Designing a minibinder for a DUF1840 domain-containing protein

The target is a DUF1840 domain-containing protein from Uliginosibacterium sp.

Target sequence: MLTTFTSKADADVIMFGDVASQILALLGKDPQDAQGILTLEQLPAALARLQQVAEQNRRESAVTAARVEDDEDERIHAHDTAVNLAQRIVPLQDMLRRALQAQTPVIWRNTGQRNG

Starting binder: SFSKENLEILKEGKKLKKKLKKLAKEDPELYEKVKDYFKDMDIDIRLAIKHPDSLKYAENVLSNALIFEYQYNSYKKRKAQQ

Predicted complex (target, then binder):
């Protein structure tokens, strides 16, 4: 499943897999909807929520990394290059900041559902 | 199966990586700043092939490519407005 976020103030943000569904649910949206909107009035709270989620994820990821550090170079490199939740949402955070600054809403659309 | 989904995700990630690498090479100063990022994607591609029962590495490739695409397009949009 691909979710595309669109704003007049920035380039599109595309998220793949279930991470977009997790983020939409955290923002109080239904990931099953084909499309929706983050209104200008909703942007400050949405941005604050994303910042909280990212901070929690960074703390949890740091603990997990310490636990697996005792393995081979290849496992350490794979962990160091892992794209965790905090990293995956940085583009959306940037988009929402710019949309808030420009006083424009953000539209999201789900394109193509995963049907096996 | 995971193997089938893993291959599809990896295919999309590799396709996008190739596109973005070509675009970045058109700006040698940009390319020097980001070439290690493409090397990291190549490592995840090898790991995705080694571990076809996991989606992690293929998802890393595609996610990194999508993040870079946003950053590139956003940068270009802002630069065109200056």
């Amino acid at each position: 499943m691909l979710t595309t976020f669109t704003s007049k103030a920035d380039a599109d943000v595309i998220m793949f897999g279930d991470v977009a569904s997790q983020i939409l649910a955290l923002l109080g949206k239904d990931p099953q909807d084909a499309q929706g909107i983050l209104t200008l009035e909703q942007l400050p709270a949405a941005l604050a929520r994303l910042q909280q989620v990212a901070e929690q994820n960074r703390r949890e990821s740091a603990v997990t990394a310490a636990r697996v550090e005792d393995d081979e170079d290849e496992r350490i490199h794979a962990h160091d290059t892992a794209v965790n939740l905090a990293q995956r949402i940085v583009p959306l955070q940037d988009m929402l900041r710019r949309a808030l600054q420009a006083q424009t809403p953000v539209i999201w659309r789900n394109t193509g559902q995963r049907n096996g | 199966s995971f193997s089938k989904e893993n291959l599809e995700i990896l295919k999309e990630g590799k396709k996008l990586k190739k596109k973005l690498k070509k675009l970045a090479k058109e700006d040698p100063e940009l390319y020097e700043k980001v070439k290690d990022y493409f090397k990291d994607m190549d490592i995840d591609i090898r790991l995705a092939i080694k571990h076809p029962d996991s989606l992690k590495y293929a998802e890393n490739v595609l996610s990194n490519a999508l993040i870079f695409e946003y950053q590139y397009n956003s940068y270009k949009k802002r630069k065109a407005q200056q």

All structures and binding effects here are inferred by computation rather than observed in experiments.

Trial 1. Problem: In binder helix 2, Ile43 rests against the target's His77 and Asp44 hydrogen-bonds to its Thr81. In what direction, if any, would I43V and D44P move binding?

Solution: Sharply downward, by prediction. The binder shifts, leaving Val43 and Pro44 just grazing target Ile76 and Asp80, respectively. Proline cannot replace the hydrogen bond and may distort the helix, though the shorter valine could also contribute.

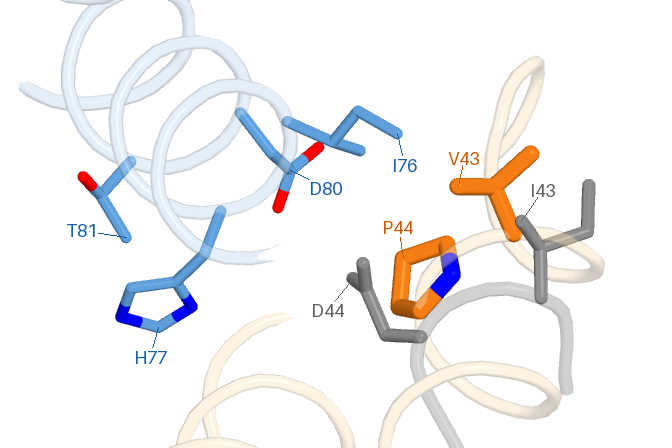
Binder mutations I43V and D44P are shown with old side chains in gray, new ones in orange, and target Ile76, His77, Asp80 and Thr81 in blue. The close-ups each come from a single predicted structure, whose polar contacts are dashed; the description keeps to bonds found in a majority of the models.

Trial 2. Problem: Binder Val34 has no lasting target contact, while Asp40 in helix 2 touches target Thr81 and Asn64 in helix 3 touches target Val83. Do V34T, D40N and N64D make the association less stable?

Solution: Yes, the modelled association is less stable. Asn40 and Asp64 only skim the target in a shifted pose. Binder Asn60 and Ile67 now reach target Arg88, but this apparently fails to offset lost hydrogen bonds to target Thr81 and the Val83 backbone.

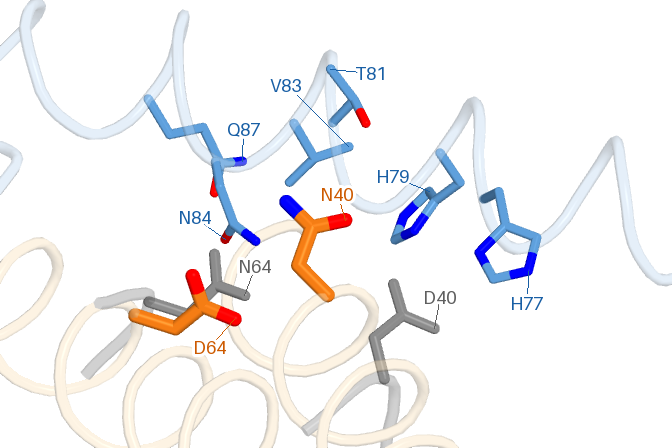
Binder mutations D40N and N64D appear with target Thr81, Val83, Asn84 and Gln87.

Trial 3. Problem: In binder helix 3, Asn64 touches target Val83. Binder Tyr70 hydrogen-bonds to target Asp10 and Arg98 and nestles against Asp10, Ala11, Val13, Pro91 and Asp94. What do N64Q and Y70M mean for target engagement?

Solution: Much weaker predicted engagement. The binder cannot be placed reliably, so its new contacts are unknown. Methionine lacks tyrosine's ring and hydroxyl, a plausible cause, although N64Q may share the blame.

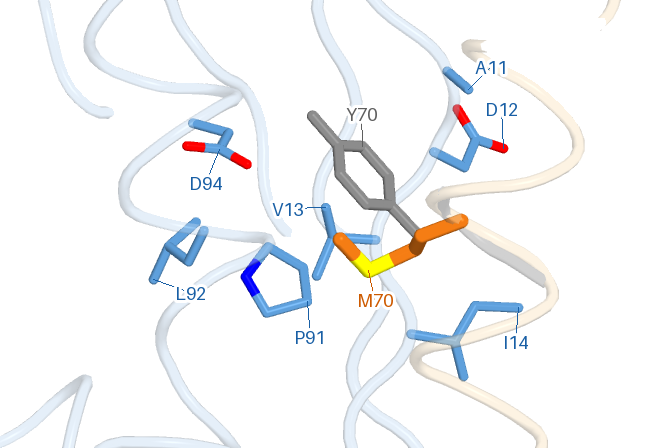
Binder mutation Y70M is overlaid on the baseline pose beside target Ala11, Val13, Pro91 and Asp94.

Trial 4. Problem: Binder Tyr70 links target Asp10 and Arg98, while binder Arg78 sits near the like charge of that same Arg98. Do Y70R and R78M compromise binding relative to the baseline?

Solution: Yes, predicted binding suffers badly, and no dependable pose emerges. R78M might ease repulsion, but Y70R would introduce another positive charge near target Arg98 while removing a well-packed ring.

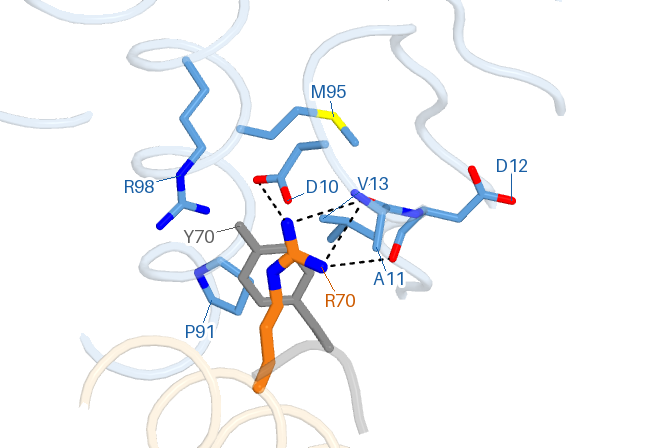
Binder mutation Y70R appears with target Asp10, Val13, Pro91 and Arg98.

Trial 5. Problem: Binder Asp40, Glu59 and Asn64 lie against target Thr81, Phe16 and Val83, respectively. Does combining D40N, E59K and N64D improve, impair or maintain binding?

Solution: It improves predicted binding, and all three mutations enter the baseline. Lys59, in helix 3, keeps the Phe16 contact and adds a salt bridge to target Asp18, while Asn40 and Asp64 merely brush target Gln87. The pose shifts, giving up hydrogen bonds to target Thr81 and Val83. Binder Lys50 now pairs with target Asp73 and binder Asn60 hydrogen-bonds to target Arg88, though binder Asp44 nears the like charge of target Asp80. Trial 2 shares D40N and N64D, so the Lys59 salt bridge is an attractive explanation, but the absence of V34T could matter too.

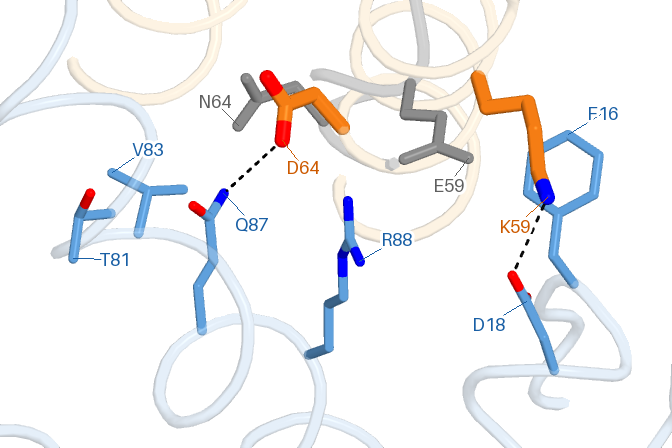
Binder mutations E59K and N64D appear with target Phe16, Asp18, Val83 and Gln87.

Trial 6. Problem: Binder Leu47, in helix 2, now leans on target Ile76, and Tyr57, in helix 3, grazes target Asp80. Which way, if any, would L47G and Y57E move binding?

Solution: Far downward in the prediction, with no trustworthy placement. Glycine removes a hydrophobic side chain and tends to loosen helices, while glutamate could repel Asp80. Either might account for the loss.

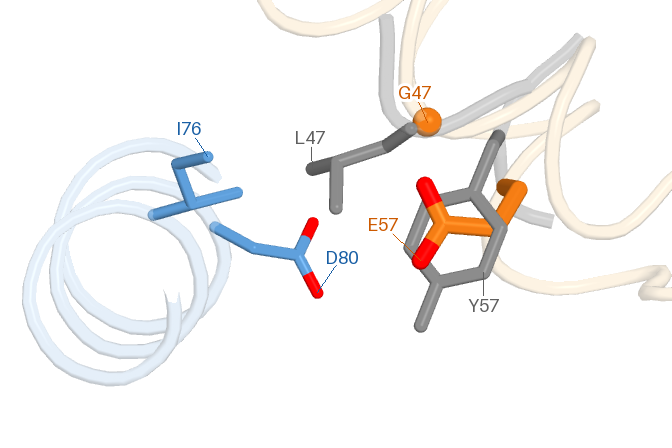
Binder mutations L47G and Y57E are overlaid on the baseline pose beside target Ile76 and Asp80.

Trial 7. Problem: Binder Arg46 and Gln71 lightly touch target Ile76 and Asp94, respectively, and Ser74 in helix 3 hydrogen-bonds to target Asp10 and Arg98. Do R46L, Q71Y and S74Y destabilize the association?

Solution: Yes, its computed stability falls greatly. Leu46 still grazes Ile76, and Tyr71 gains packing with target Pro91 and a hydrogen bond to Asp94. Tyr74, however, lies against Arg98 without serine's hydrogen bonds, and the shifted binder loses its Lys50 salt bridge to target Asp73. The added bulk may displace more useful contacts than it creates.

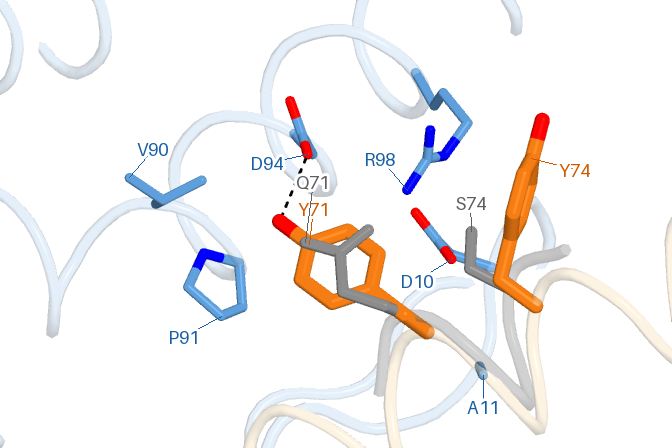
Binder mutations Q71Y and S74Y appear with target Asp10, Pro91, Asp94 and Arg98.

Trial 8. Problem: Binder Ile43 rests on target Ile76, and binder Tyr70 fills the site around target Asp10, Val13, Pro91 and Arg98. How would I43L and Y70V affect engagement?

Solution: Engagement is expected to be far weaker, and the pose is unresolved. Leucine is a conservative replacement, so suspicion falls mainly on valine, which is short, lacks a hydroxyl and is less comfortable in a helix.

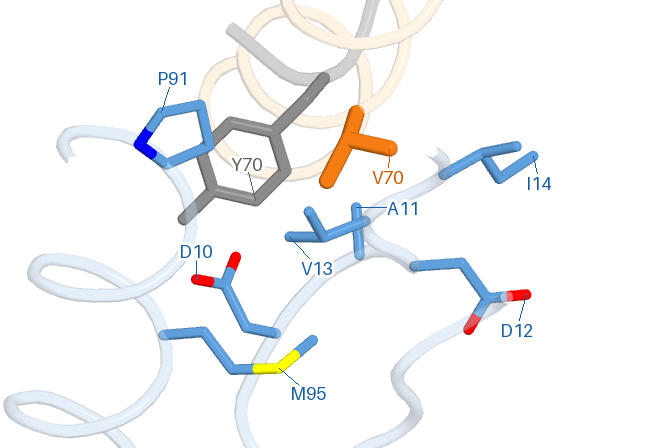
Binder mutation Y70V is overlaid on the baseline pose beside target Asp10, Ala11, Val13 and Pro91.

Trial 9. Problem: In binder helix 3, Asn60 hydrogen-bonds to target Asp80 and Arg88, while Ile67 sits against target Gln87, Arg88 and Pro91. Do N60Y and I67E compromise binding?

Solution: Yes, severely, according to the prediction. The binder adopts a different pose in which neither new residue keeps a steady hold on the target. Tyrosine may be too large for asparagine's polar niche, and glutamate probably substitutes poorly for nonpolar packing.

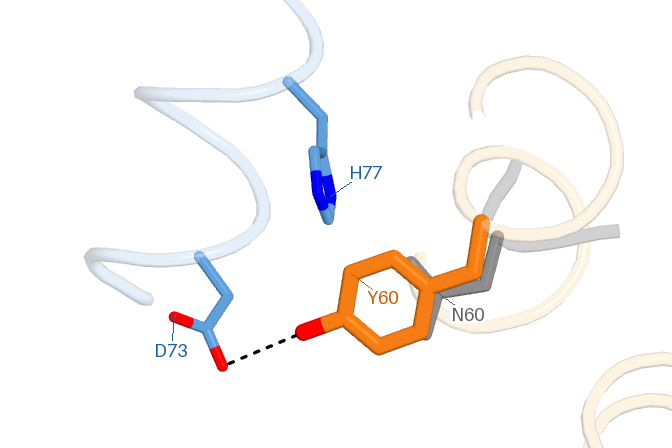
Binder mutation N60Y appears with target Asp73 and His77, with the baseline binder overlaid on the variant's pose.

Trial 10. Problem: Binder Arg46 and Lys56 skim target Ile76 and Asp80, respectively, while binder Lys59 touches target Phe16 and pairs with Asp18. Do R46V, K56H and K59M improve, impair or maintain binding?

Solution: They greatly impair predicted binding, leaving no credible pose. Each removes a positive charge facing a largely acidic surface, and methionine cannot form the Asp18 salt bridge. Lost electrostatic attraction is a reasonable inference, though no single mutation is isolated.

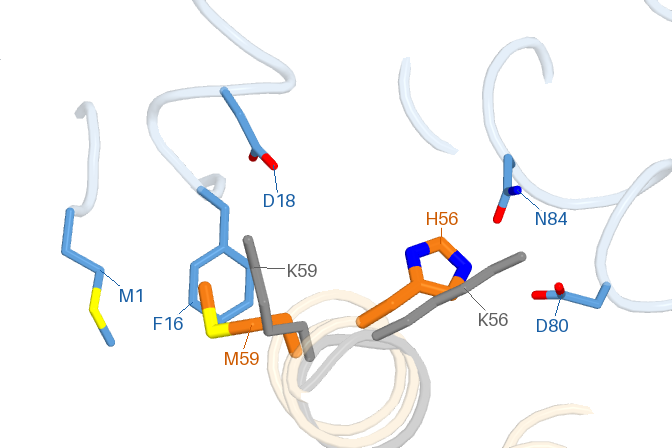
Binder mutations K56H and K59M are overlaid on the baseline pose beside target Phe16, Asp18 and Asp80.

Trial 11. Problem: Binder Lys15, in helix 1, makes no persistent target contact, and Tyr37, in helix 2, only brushes target Gln87. In what direction, if any, would K15E and Y37E move binding?

Solution: Upward, by prediction, and both mutations join the baseline. Neither glutamate steadily touches the target, so the contacts do not explain the gain. An effect on the binder's own fold or overall charge is possible.

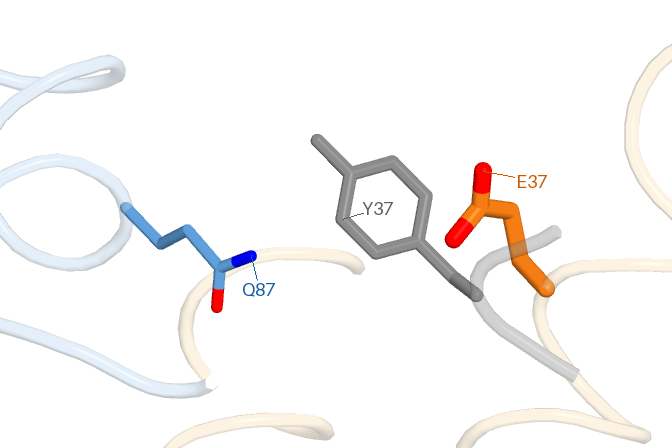
Binder mutation Y37E appears with target Gln87.

Trial 12. Problem: Binder His51 sits in a loop without lasting target contact, and Leu66 in helix 3 rests against target Ile14. Do H51Y and L66F make the association less stable?

Solution: Yes, it is predicted to be much less stable. The larger ring at position 66 might alter the fit, or Tyr51 might disturb the loop, but without a reliable pose the cause stays open.

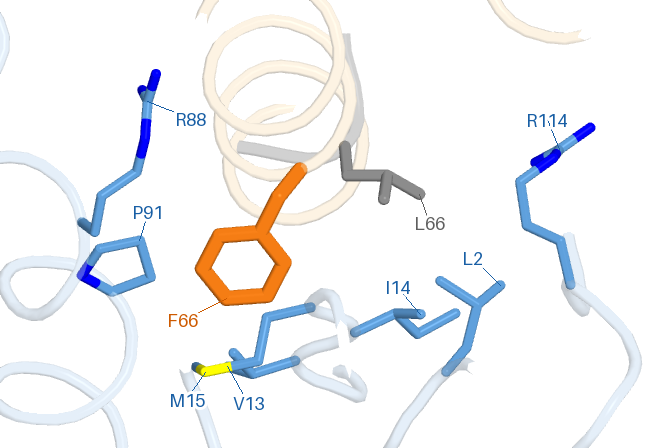
Binder mutation L66F is overlaid on the baseline pose beside target Leu2, Val13 and Ile14.

Trial 13. Problem: Binder Tyr57 grazes target Asp80, and binder Tyr70 hydrogen-bonds to target Asp10 and Arg98. Farther along helix 3, Lys77 lies against Asp10 and hydrogen-bonds to the target backbone at Lys8 and Asp10. What follows for engagement from Y57M, Y70F and K77M?

Solution: Far weaker computed engagement, with no settled placement. Phenylalanine keeps the ring and methionine keeps a long chain, but both lack the polar tips that grip the target's loop. Shape alone may be insufficient here, although Y57M could also contribute.

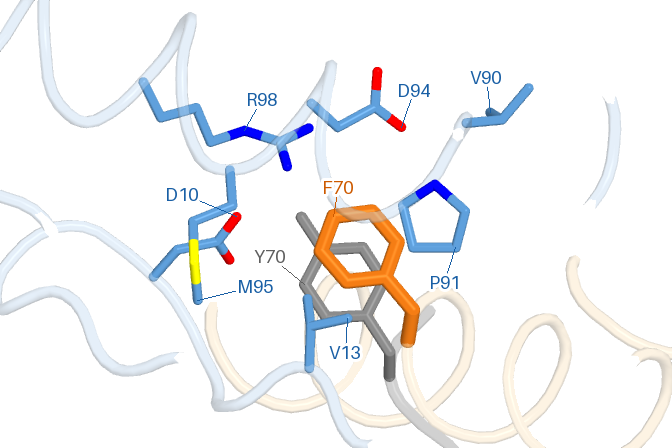
Binder mutation Y70F is overlaid on the baseline pose beside target Asp10, Pro91, Asp94 and Arg98.

Trial 14. Problem: Binder Leu66 touches target Ile14, and binder Ile67 lies against target Arg88 and Pro91. Do L66F and I67N compromise binding relative to the baseline?

Solution: Yes, modelled binding is weaker. Phe66 spreads across target Leu2, Ile14 and Phe16, and binder Asn40 picks up target His79, but Asn67 keeps only Pro91. Losing isoleucine's nonpolar surface may outweigh these gains. The ring evidently can fit in the model, so simple crowding is a doubtful explanation for trial 12.

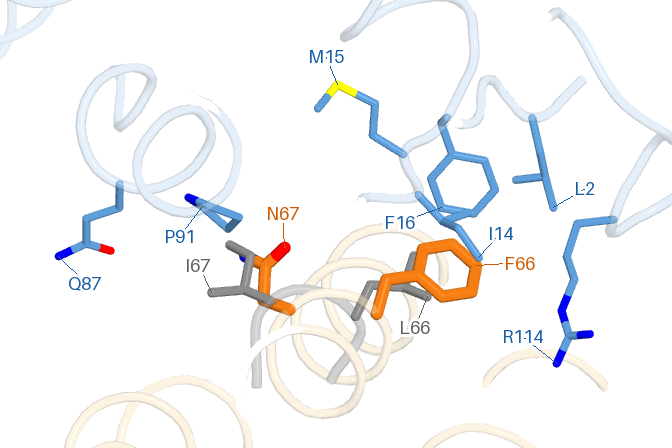
Binder mutations L66F and I67N appear with target Leu2, Ile14, Phe16 and Pro91.

Trial 15. Problem: Binder Ile67 contacts target Arg88 and Pro91, while binder Lys77 holds the target backbone at Lys8 and Asp10. Do I67N and K77M improve, impair or maintain binding?

Solution: They are expected to impair it heavily. The binder docks differently, with Asn67 skimming target His79 and Thr81, and Met77 resting on target Pro91. Since the pose survives I67N in trial 14, losing lysine's backbone hydrogen bonds plausibly helps drive the rearrangement.

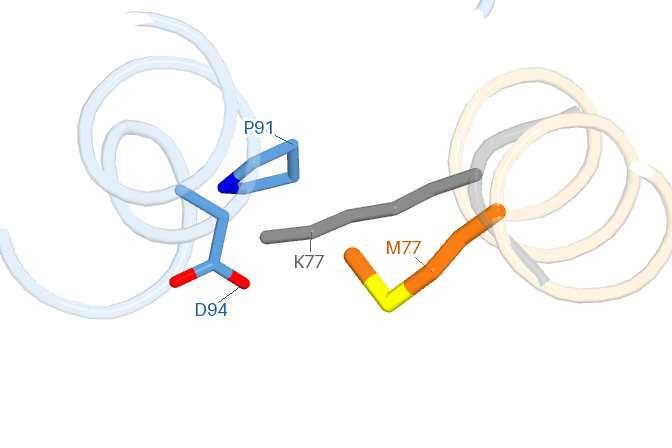
Binder mutation K77M appears with target Pro91 and Asp94, with the baseline binder overlaid on the variant's pose.

Trial 16. Problem: Along binder helix 3, Lys59 contacts target Phe16 and Asp18, Asn60 hydrogen-bonds to target Arg88, and Lys77 holds the target's loop at Lys8 and Asp10. Which way, if any, would K59M, N60Y and K77Y move binding?

Solution: Steeply downward in the prediction, and no convincing pose remains. Replacing these polar side chains probably releases anchors at both ends of the helix's contact surface, though their separate roles cannot be untangled.

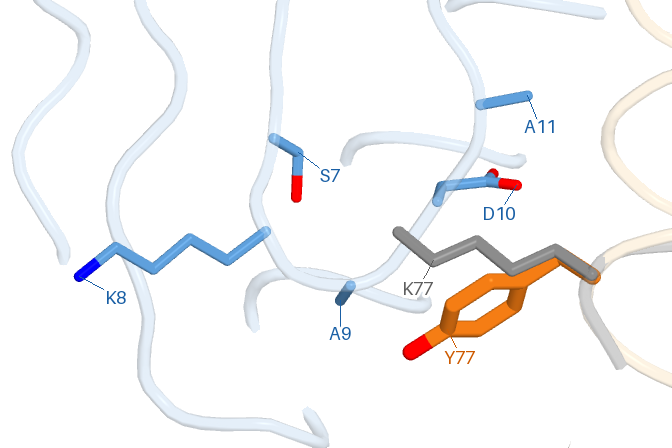
Binder mutation K77Y is overlaid on the baseline pose beside target Lys8, Ala9 and Asp10.

The best design overall carries D40N, E59K and N64D from trial 5, plus K15E and Y37E from trial 11. It is predicted to bind better than the starting binder, and its interface is modelled with confidence.

Final binder: SFSKENLEILKEGKELKKKLKKLAKEDPELYEKVKDEFKNMDIDIRLAIKHPDSLKYAKNVLSDALIFEYQYNSYKKRKAQQ

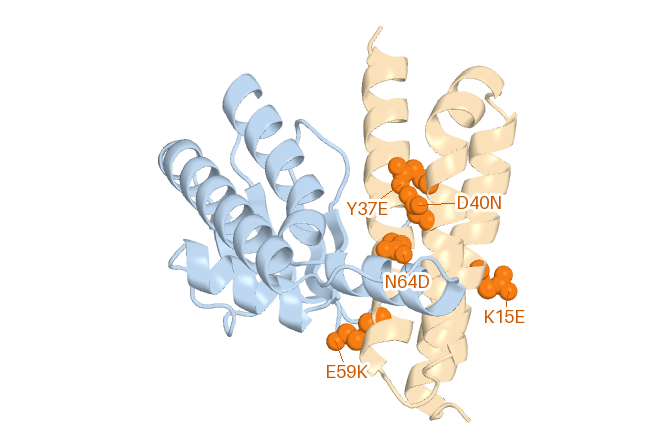
The final complex is shown with the target in pale blue, the binder in pale orange and side chains that differ from the start as orange spheres.

The predictions favor an interface carried by binder helix 3. At one end, they favor Tyr70 for its ring and hydroxyl and a small polar Ser74, both hydrogen-bonding to target Asp10 and Arg98, with Lys77 reaching the target's loop backbone. In the middle, aliphatic Leu62, Leu66 and Ile67 cover target Phe16, Ile14 and Pro91, respectively. At the other end, a compact polar Asn60 meets target Arg88 and a positive Lys59 meets target Asp18. From helix 2, Lys50 adds a salt bridge to target Asp73.

Because every trial combines mutations, these preferences remain inferences. The predictions argue against replacing binder Tyr70, enlarging Ser74 or Asn60, making position 67 polar, removing the charge at 59 or 77, and putting proline or glycine into the contact face of helix 2. They favor preserving the existing polar anchors over adding aromatic bulk for extra contact.